# Designing a minibinder against a putative dUTPase

Target, a putative dUTPase: MIQELVTTDLSKLFRKQHELDTGIIIQHDLYNVDLKQMRRLALFDELAELLNKTKCHKFWSEKQASDREALEKNGADFEDLLEEYVDGWHFLLSIGNDLEVPEIHHGIDIQKDFNAQFDNLLSVISIVCSEVGWLLYVNLYKGLATHYGFTWEQILVAYDKKYEINLERQRNHY

Starting binder: QFELAFELRGRELTLRFEDLDPKTVARDAESLLRMLDKLRDDALAGDSSTGLTLEDIESASEAARAFIEEVEAAQ

Predicted structure:
């Protein structure tokens, strides 16, 4: 049981994300547009938003938090953090589909604390549109979840919630 | 149990494999090695879009090969 994040089967998530991405491509007539750079920048934007909410970098703030215990002490909204964390999965899955990566992943990269985890994600994000960079990013991103204490089940439920919202938006032509 | 560590762009990255049999761990490490081989081929063909040097790629490949030997020797 204990290693739900170490081994992840992403096949269902990839199919759901592919459906969403296909709808966006059709709706916006993006068939002839290379989206690699835009997907990478979108992933970076989501990582930055999550960093901003985690505040592990804010050495000037009373709300600075280097680990989960500090986040709890500061009264952090873990439901909001989970929603933001899952937004990153949407773009990471989108990139993975474009690269046609394997769907089952074994392994995890857990760094010392939030700062080390985010810093290593930043070092890898520039190569995330390659199979090796994607694999490294996925393992680091799974490691990030351990610092918040998110379970794979929590992540899946939150992903499905956002997927349904996005799917309904597409049915309404947004 | 098994830990693959390597450097990329001056940073140490670490993959942990816990509660997995050595065969699965070795298979995943071999998959990483194949990904690195593809990246190396692209770089030799002039694709520099990743910003990784041949030295980075070859160093990671060497670490992966040593790790596979370690995993296989452990069982």
């Amino acid at each position: 049981m204990i290693q739900e994040l170490v081994t992840t089967d992403l096949s269902k998530l990839f199919r759901k994300q592919h459906e969403l991405d296909t709808g966006i491509i059709i709706q916006h007539d993006l068939y002839n547009v290379d989206l690699k750079q835009m997907r990478r920048l979108a992933l970076f934007d989501e990582l930055a938003e999550l960093l901003n909410k985690t505040k592990c970098h804010k050495f000037w703030s009373e709300k600075q938090a280097s680990d989960r215990e500090a986040l709890e002490k500061n009264g952090a909204d873990f439901e909001d953090l989970l929603e933001e964390y899952v937004d990153g999965w949407h773009f990471l899955l989108s990139i993975g589909n474009d690269l046609e990566v394997p769907e089952i992943h074994h392994g995890i990269d857990i760094q010392k604390d939030f700062n080390a985890q985010f810093d290593n994600l930043l070092s890898v994000i520039s190569i995330v549109c390659s199979e090796v960079g994607w694999l490294l990013y996925v393992n680091l991103y799974k490691g990030l979840a351990t610092h918040y204490g998110f379970t794979w089940e929590q992540i899946l439920v939150a992903y499905d919630k956002k997927y349904e919202i996005n799917l309904e938006r597409q049915r309404n032509h947004y | 149990q098994f830990e693959l560590a390597f450097e990329l762009r001056g940073r140490e990255l670490t993959l942990r494999f816990e509660d997995l049999d050595p065969k699965t761990v070795a298979r995943d490490a071999e998959s990483l090695l194949r990904m690195l081989d593809k990246l190396r081929d692209d770089a030799l063909a002039g694709d520099s879009s990743t910003g990784l040097t041949l030295e980075d790629i070859e160093s990671a490949s060497e670490a992966a090969r040593a790790f596979i030997e370690e995993v296989e020797a452990a069982q």

All structures and outcomes here are computed predictions, not measurements.

## Histidine in place of Arg11

Problem: How does this replacement on the binder's second strand fare?

Solution: It ranks lower and is dropped. Arg11 forms a salt bridge with target Asp119 and touches target Ser123, whereas the mutant cannot be placed reliably.

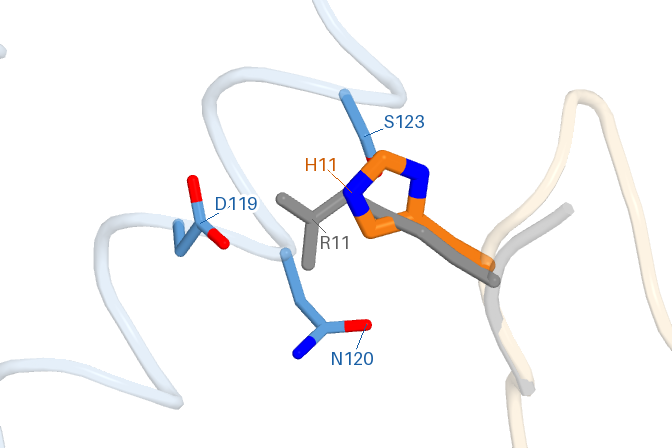
Histidine in place of Arg11, with the old side chain gray, the new orange, and target Asp119, Asn120 and Ser123 blue. Here and below, any dashes link polar atoms that lie close in one sampled model; only those that persist from model to model count as bonds in the text.

## Leucine in place of Phe6, arginine in place of Thr14, isoleucine in place of Asp19

Problem: What follows from changing both strands and a loop?

Solution: A predicted loss, so the starting design stays. The original residues meet target Leu136, Asp109 and Gln3, respectively. The mutant's position is uncertain, and no single replacement can be blamed.

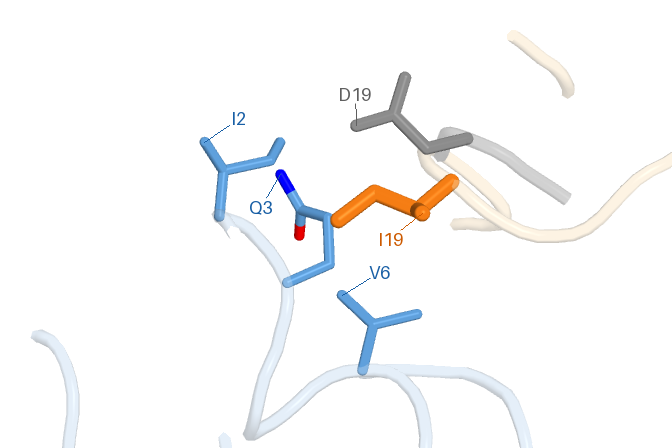
Isoleucine in place of Asp19, overlaid on the earlier pose near target Ile2, Gln3 and Val6.

## Glutamine in place of Arg16, arginine in place of Ser31, phenylalanine in place of Leu36

Problem: How do these second-strand and first-helix replacements compare?

Solution: They rank higher and are carried forward. Gln16 preserves hydrogen bonds to the target backbone at Ile108 and Ile110, and Phe36 still meets target Val132. Unlike serine, Arg31 reaches target Pro102 and forms a salt bridge with target Glu131. Binder Glu12 and Thr14 also gain hydrogen bonds. The credit cannot be divided.

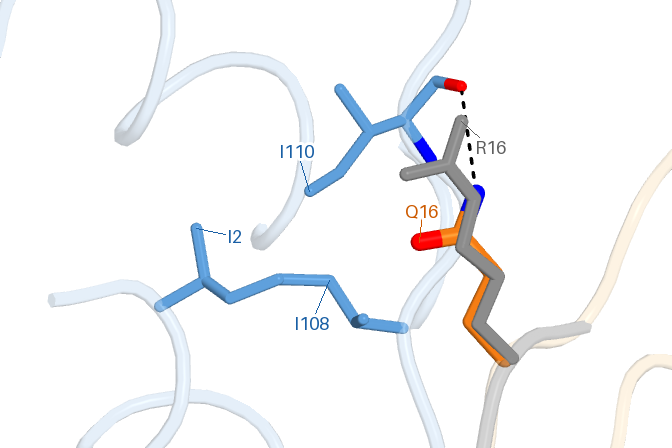
Glutamine in place of Arg16, with target Ile108 and Ile110.

## Leucine in place of Arg11, histidine in place of Gln16

Problem: What does this second-strand pair do?

Solution: It is predicted to destabilize the complex and is discarded. Leu11 cannot form a salt bridge with target Asp119, and His16 loses the hydrogen bond to target Ile110. Either could matter.

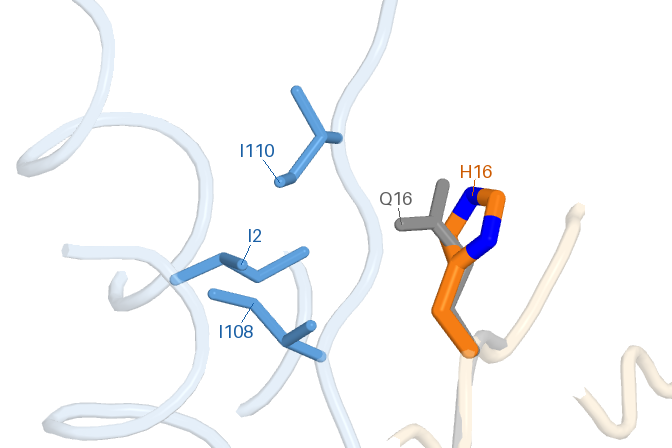
Histidine in place of Gln16, with target Ile108 and Ile110.

## Histidine in place of Arg11, revisited

Problem: How does this replacement fare in the best design so far?

Solution: This time it is a predicted gain and is kept. His11 trades the salt bridge for a hydrogen bond to target Asp119, while still lying against target Asn120 and Ser123. Its value apparently depends on the rest of the binder.

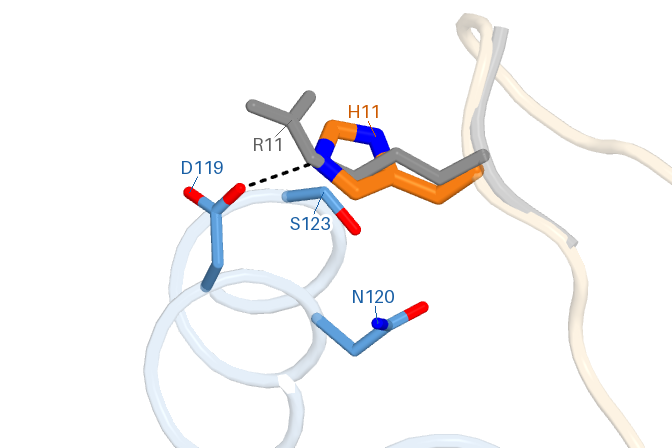
Histidine in place of Arg11, with target Asp119, Asn120 and Ser123.

## Isoleucine in place of Glu18

Problem: What happens when this binder loop residue turns hydrophobic?

Solution: The mutant is a better predicted binder and is adopted. Glutamate only grazes target Ile2 and Val6. Isoleucine rests against that valine, plausibly a better nonpolar match, and its backbone hydrogen-bonds to target Gln3, which binder Asp19 releases.

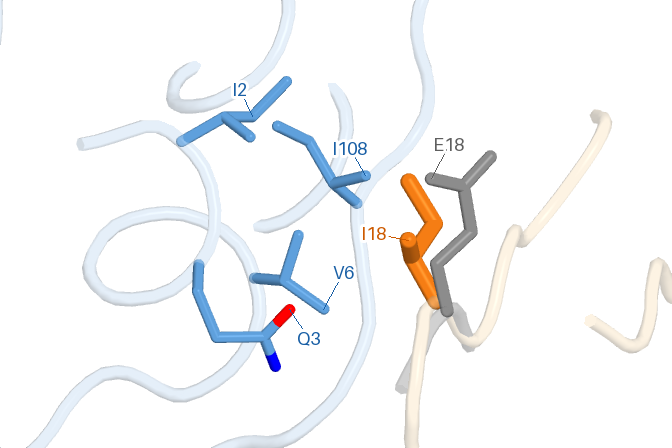
Isoleucine in place of Glu18, with target Gln3 and Val6.

## Alanine in place of Leu8, methionine in place of Leu20, isoleucine in place of Leu32

Problem: What comes of replacing these lightly engaged leucines?

Solution: The mutant ranks lower and is dropped. Met20 settles against target Val6 and His106, and Ile32 against target Leu135. However, Ala8 has no lasting contact and binder Leu15 leaves target Ile108, losses that may outweigh the new packing.

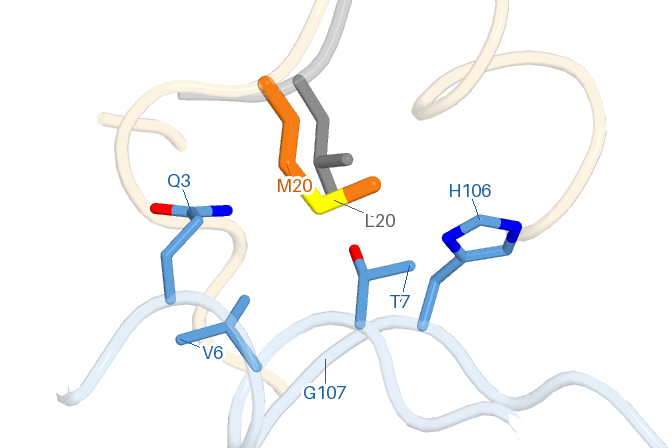
Methionine in place of Leu20, with target Val6 and His106.

## Alanine in place of Leu15

Problem: How does a smaller side chain suit the second strand here?

Solution: It brings a predicted loss, so leucine stays. Leu15 lies against target Gly107, Ile108 and Asn139, while alanine only brushes the last two. Hydrophobic bulk probably helps here.

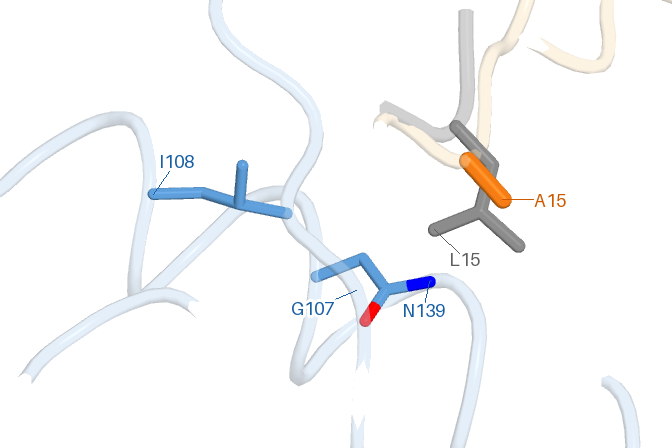
Alanine in place of Leu15, with target Gly107, Ile108 and Asn139.

## Glycine in place of Phe6, leucine in place of Ile18

Problem: Where does this first-strand and loop mutant rank?

Solution: Far lower, and it is discarded. Glycine removes the ring resting on target Leu136 and may loosen the strand. Leu18 retains target Val6 but loses the backbone hydrogen bond to target Gln3. Their effects cannot be separated.

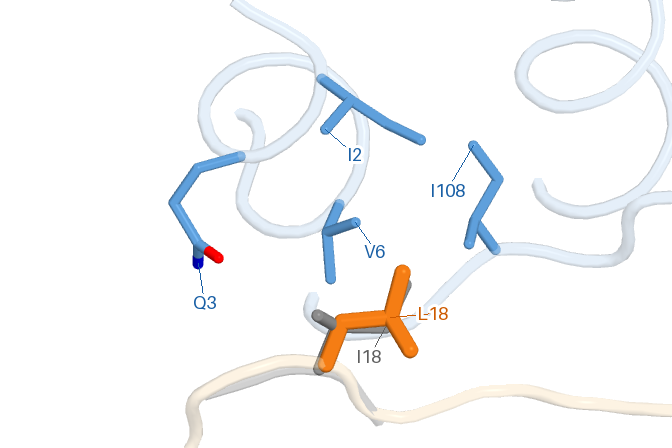
Leucine in place of Ile18, with target Gln3 and Val6.

## Valine in place of Leu52

Problem: What does shortening this loop side chain do?

Solution: It makes a poorer predicted binder, so leucine remains. Both residues touch target Ile127, and although binder Leu13 leaves target Leu136, the contacts offer no clear explanation.

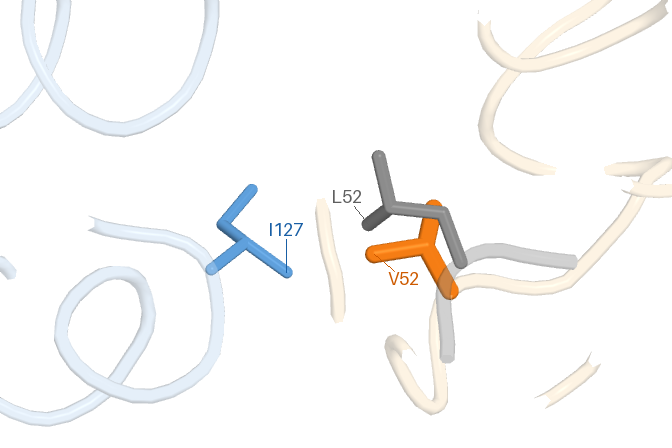
Valine in place of Leu52, with target Ile127.

## Glutamine in place of Ile18, phenylalanine in place of Leu32

Problem: How do a polar loop residue and an aromatic helix residue fare together?

Solution: They rank lower and are dropped. Gln18 only skims target Gln3 and Val6. Phe32 reaches target Leu136, but binder Leu13 and Leu15 lose packing, suggesting a disturbed fit.

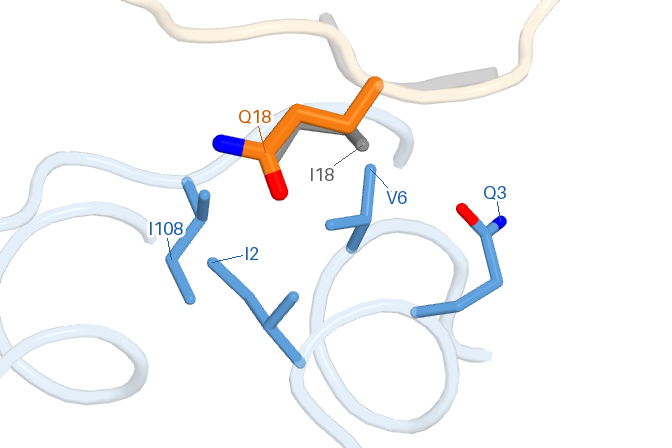
Glutamine in place of Ile18, with target Gln3 and Val6.

## Glutamine in place of Leu15, isoleucine in place of Leu20

Problem: What is the effect of this strand and loop pair?

Solution: A large predicted loss, and neither is kept. No dependable binding arrangement emerges. Polar glutamine may be unsuitable where Leu15 meets target Ile108, though the loop replacement could also contribute.

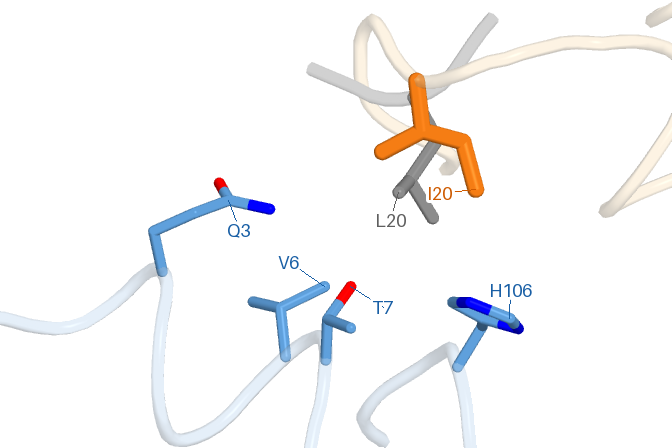
Isoleucine in place of Leu20, overlaid on the earlier pose near target Val6 and His106.

## Histidine in place of Leu13

Problem: How does a polar ring fare at this second-strand position?

Solution: The ranking is essentially unchanged, and leucine stays. Packing against target Leu136 and Leu140 gives way to glancing contacts, perhaps offset by a new hydrogen bond from binder Thr14 to target Gln111.

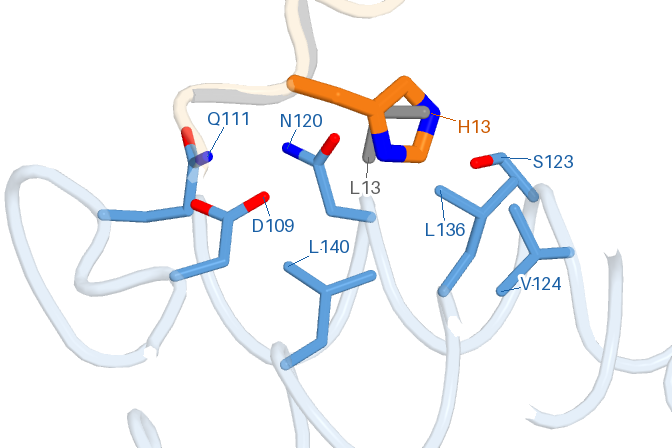
Histidine in place of Leu13, with target Gln111, Leu136 and Leu140.

## Histidine in place of Gln16, glycine in place of Ser59

Problem: What do these second-strand and second-helix replacements do?

Solution: They are predicted to destabilize the complex and are dropped. His16 keeps backbone pairing with target Ile108 but again loses the bond to target Ile110, and binder Thr14 loses one to target Asp109. Gly59, without steady target contact, might weaken its helix.

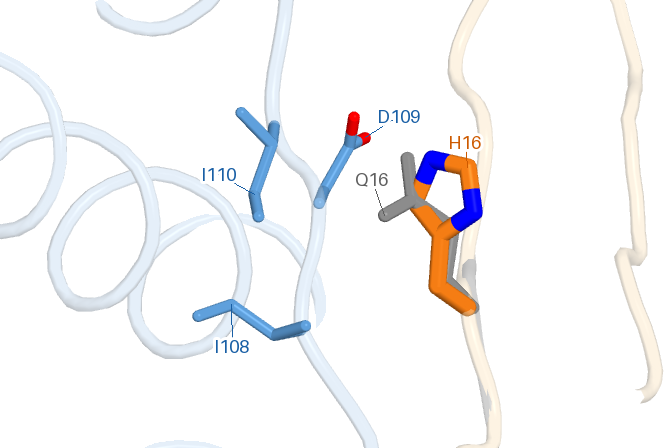
Histidine in place of Gln16, with target Ile108, Asp109 and Ile110.

## Leucine in place of Glu12

Problem: What follows from removing this second-strand charge?

Solution: The mutant is a far poorer predicted binder and is discarded. It cannot be positioned with confidence. Glu12 bonds to target Gln111 through its backbone, which leucine also has, so the contacts leave this unexplained.

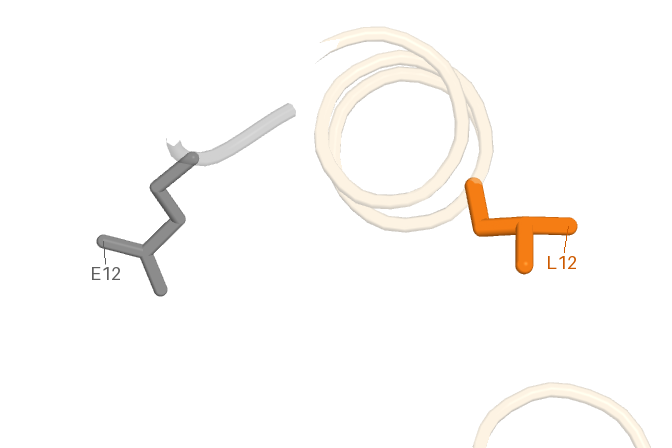
Leucine in place of Glu12, overlaid on the earlier pose.

## Isoleucine in place of Leu15, tryptophan in place of Phe17

Problem: How does reshaping these hydrophobic strand residues turn out?

Solution: The pair ranks higher and is carried forward. Ile15 touches target Gly107, Ile108 and Asn139 more lightly, and Trp17 keeps target His106 but loses Gly107. Binder Gln16 gains packing against target Ile110, yet contacts alone do not explain the predicted gain.

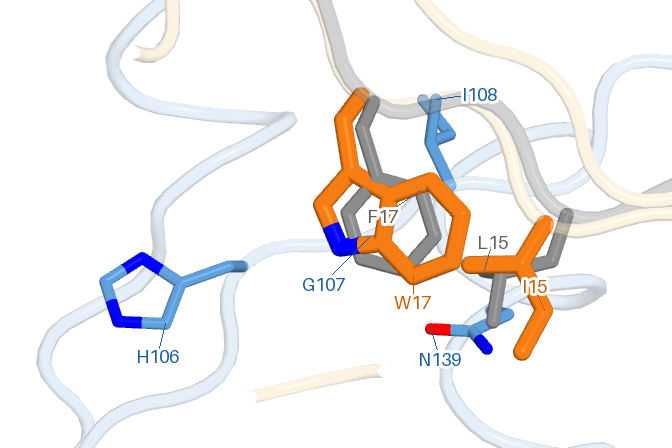
Isoleucine in place of Leu15 and tryptophan in place of Phe17, with target His106, Gly107, Ile108 and Asn139.

## Tyrosine in place of Leu32, threonine in place of Asp47

Problem: What do these first-helix and loop replacements do?

Solution: They are predicted to stabilize the complex and are kept. Where leucine makes only faint contact, Tyr32 lies against target Leu135 and hydrogen-bonds to target Asn139, suiting a ring with a polar tip. Position 47 has no steady contact either way, so tyrosine is the likelier contributor, though untested alone.

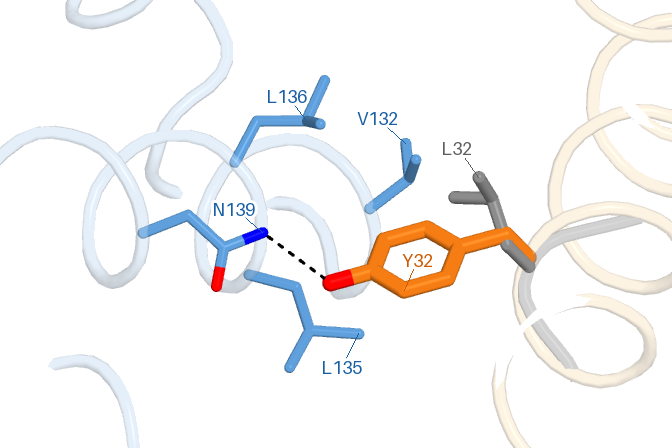
Tyrosine in place of Leu32, with target Leu135 and Asn139.

## The final design and what the target favors

The best design overall, ranking far above the start: QFELAFELRGHELTIQWIDLDPKTVARDAERYLRMFDKLRDDALAGTSSTGLTLEDIESASEAARAFIEEVEAAQ

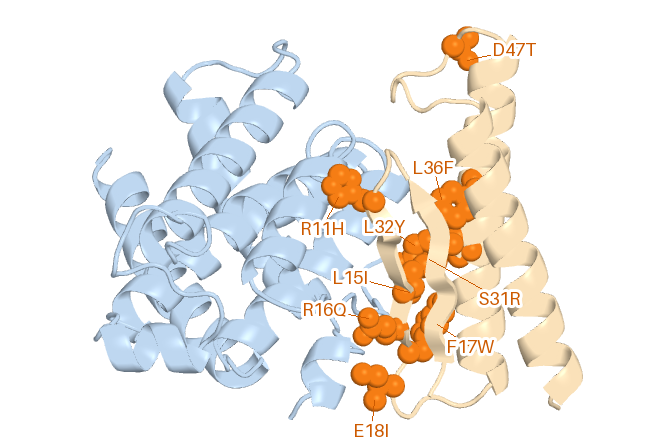
The final complex, with the target pale blue, the binder pale orange and changed side chains as orange spheres.

The predictions favor a binder strand hydrogen-bonded along target Ile108 to Gln111, with glutamate at 12, threonine at 14 and glutamine at 16. Position 11 suits a polar partner for target Asp119, although histidine's benefit depends on context.

Nonpolar packing surrounds this strand: binder Phe6 meets target Leu136, Ile18 meets target Val6, Trp17 meets target His106, Phe36 and Leu39 meet target Val132, and Leu52 meets target Ile127. Binder Tyr32 combines packing with a hydrogen bond, and position 15 appears to need hydrophobic bulk.

The predictions disfavor leucine at 12, alanine at 15 and valine at 52. Glycine at 6, histidine at 16 and glutamine at 15 or 18 also look unfavorable, though each appears only alongside other replacements.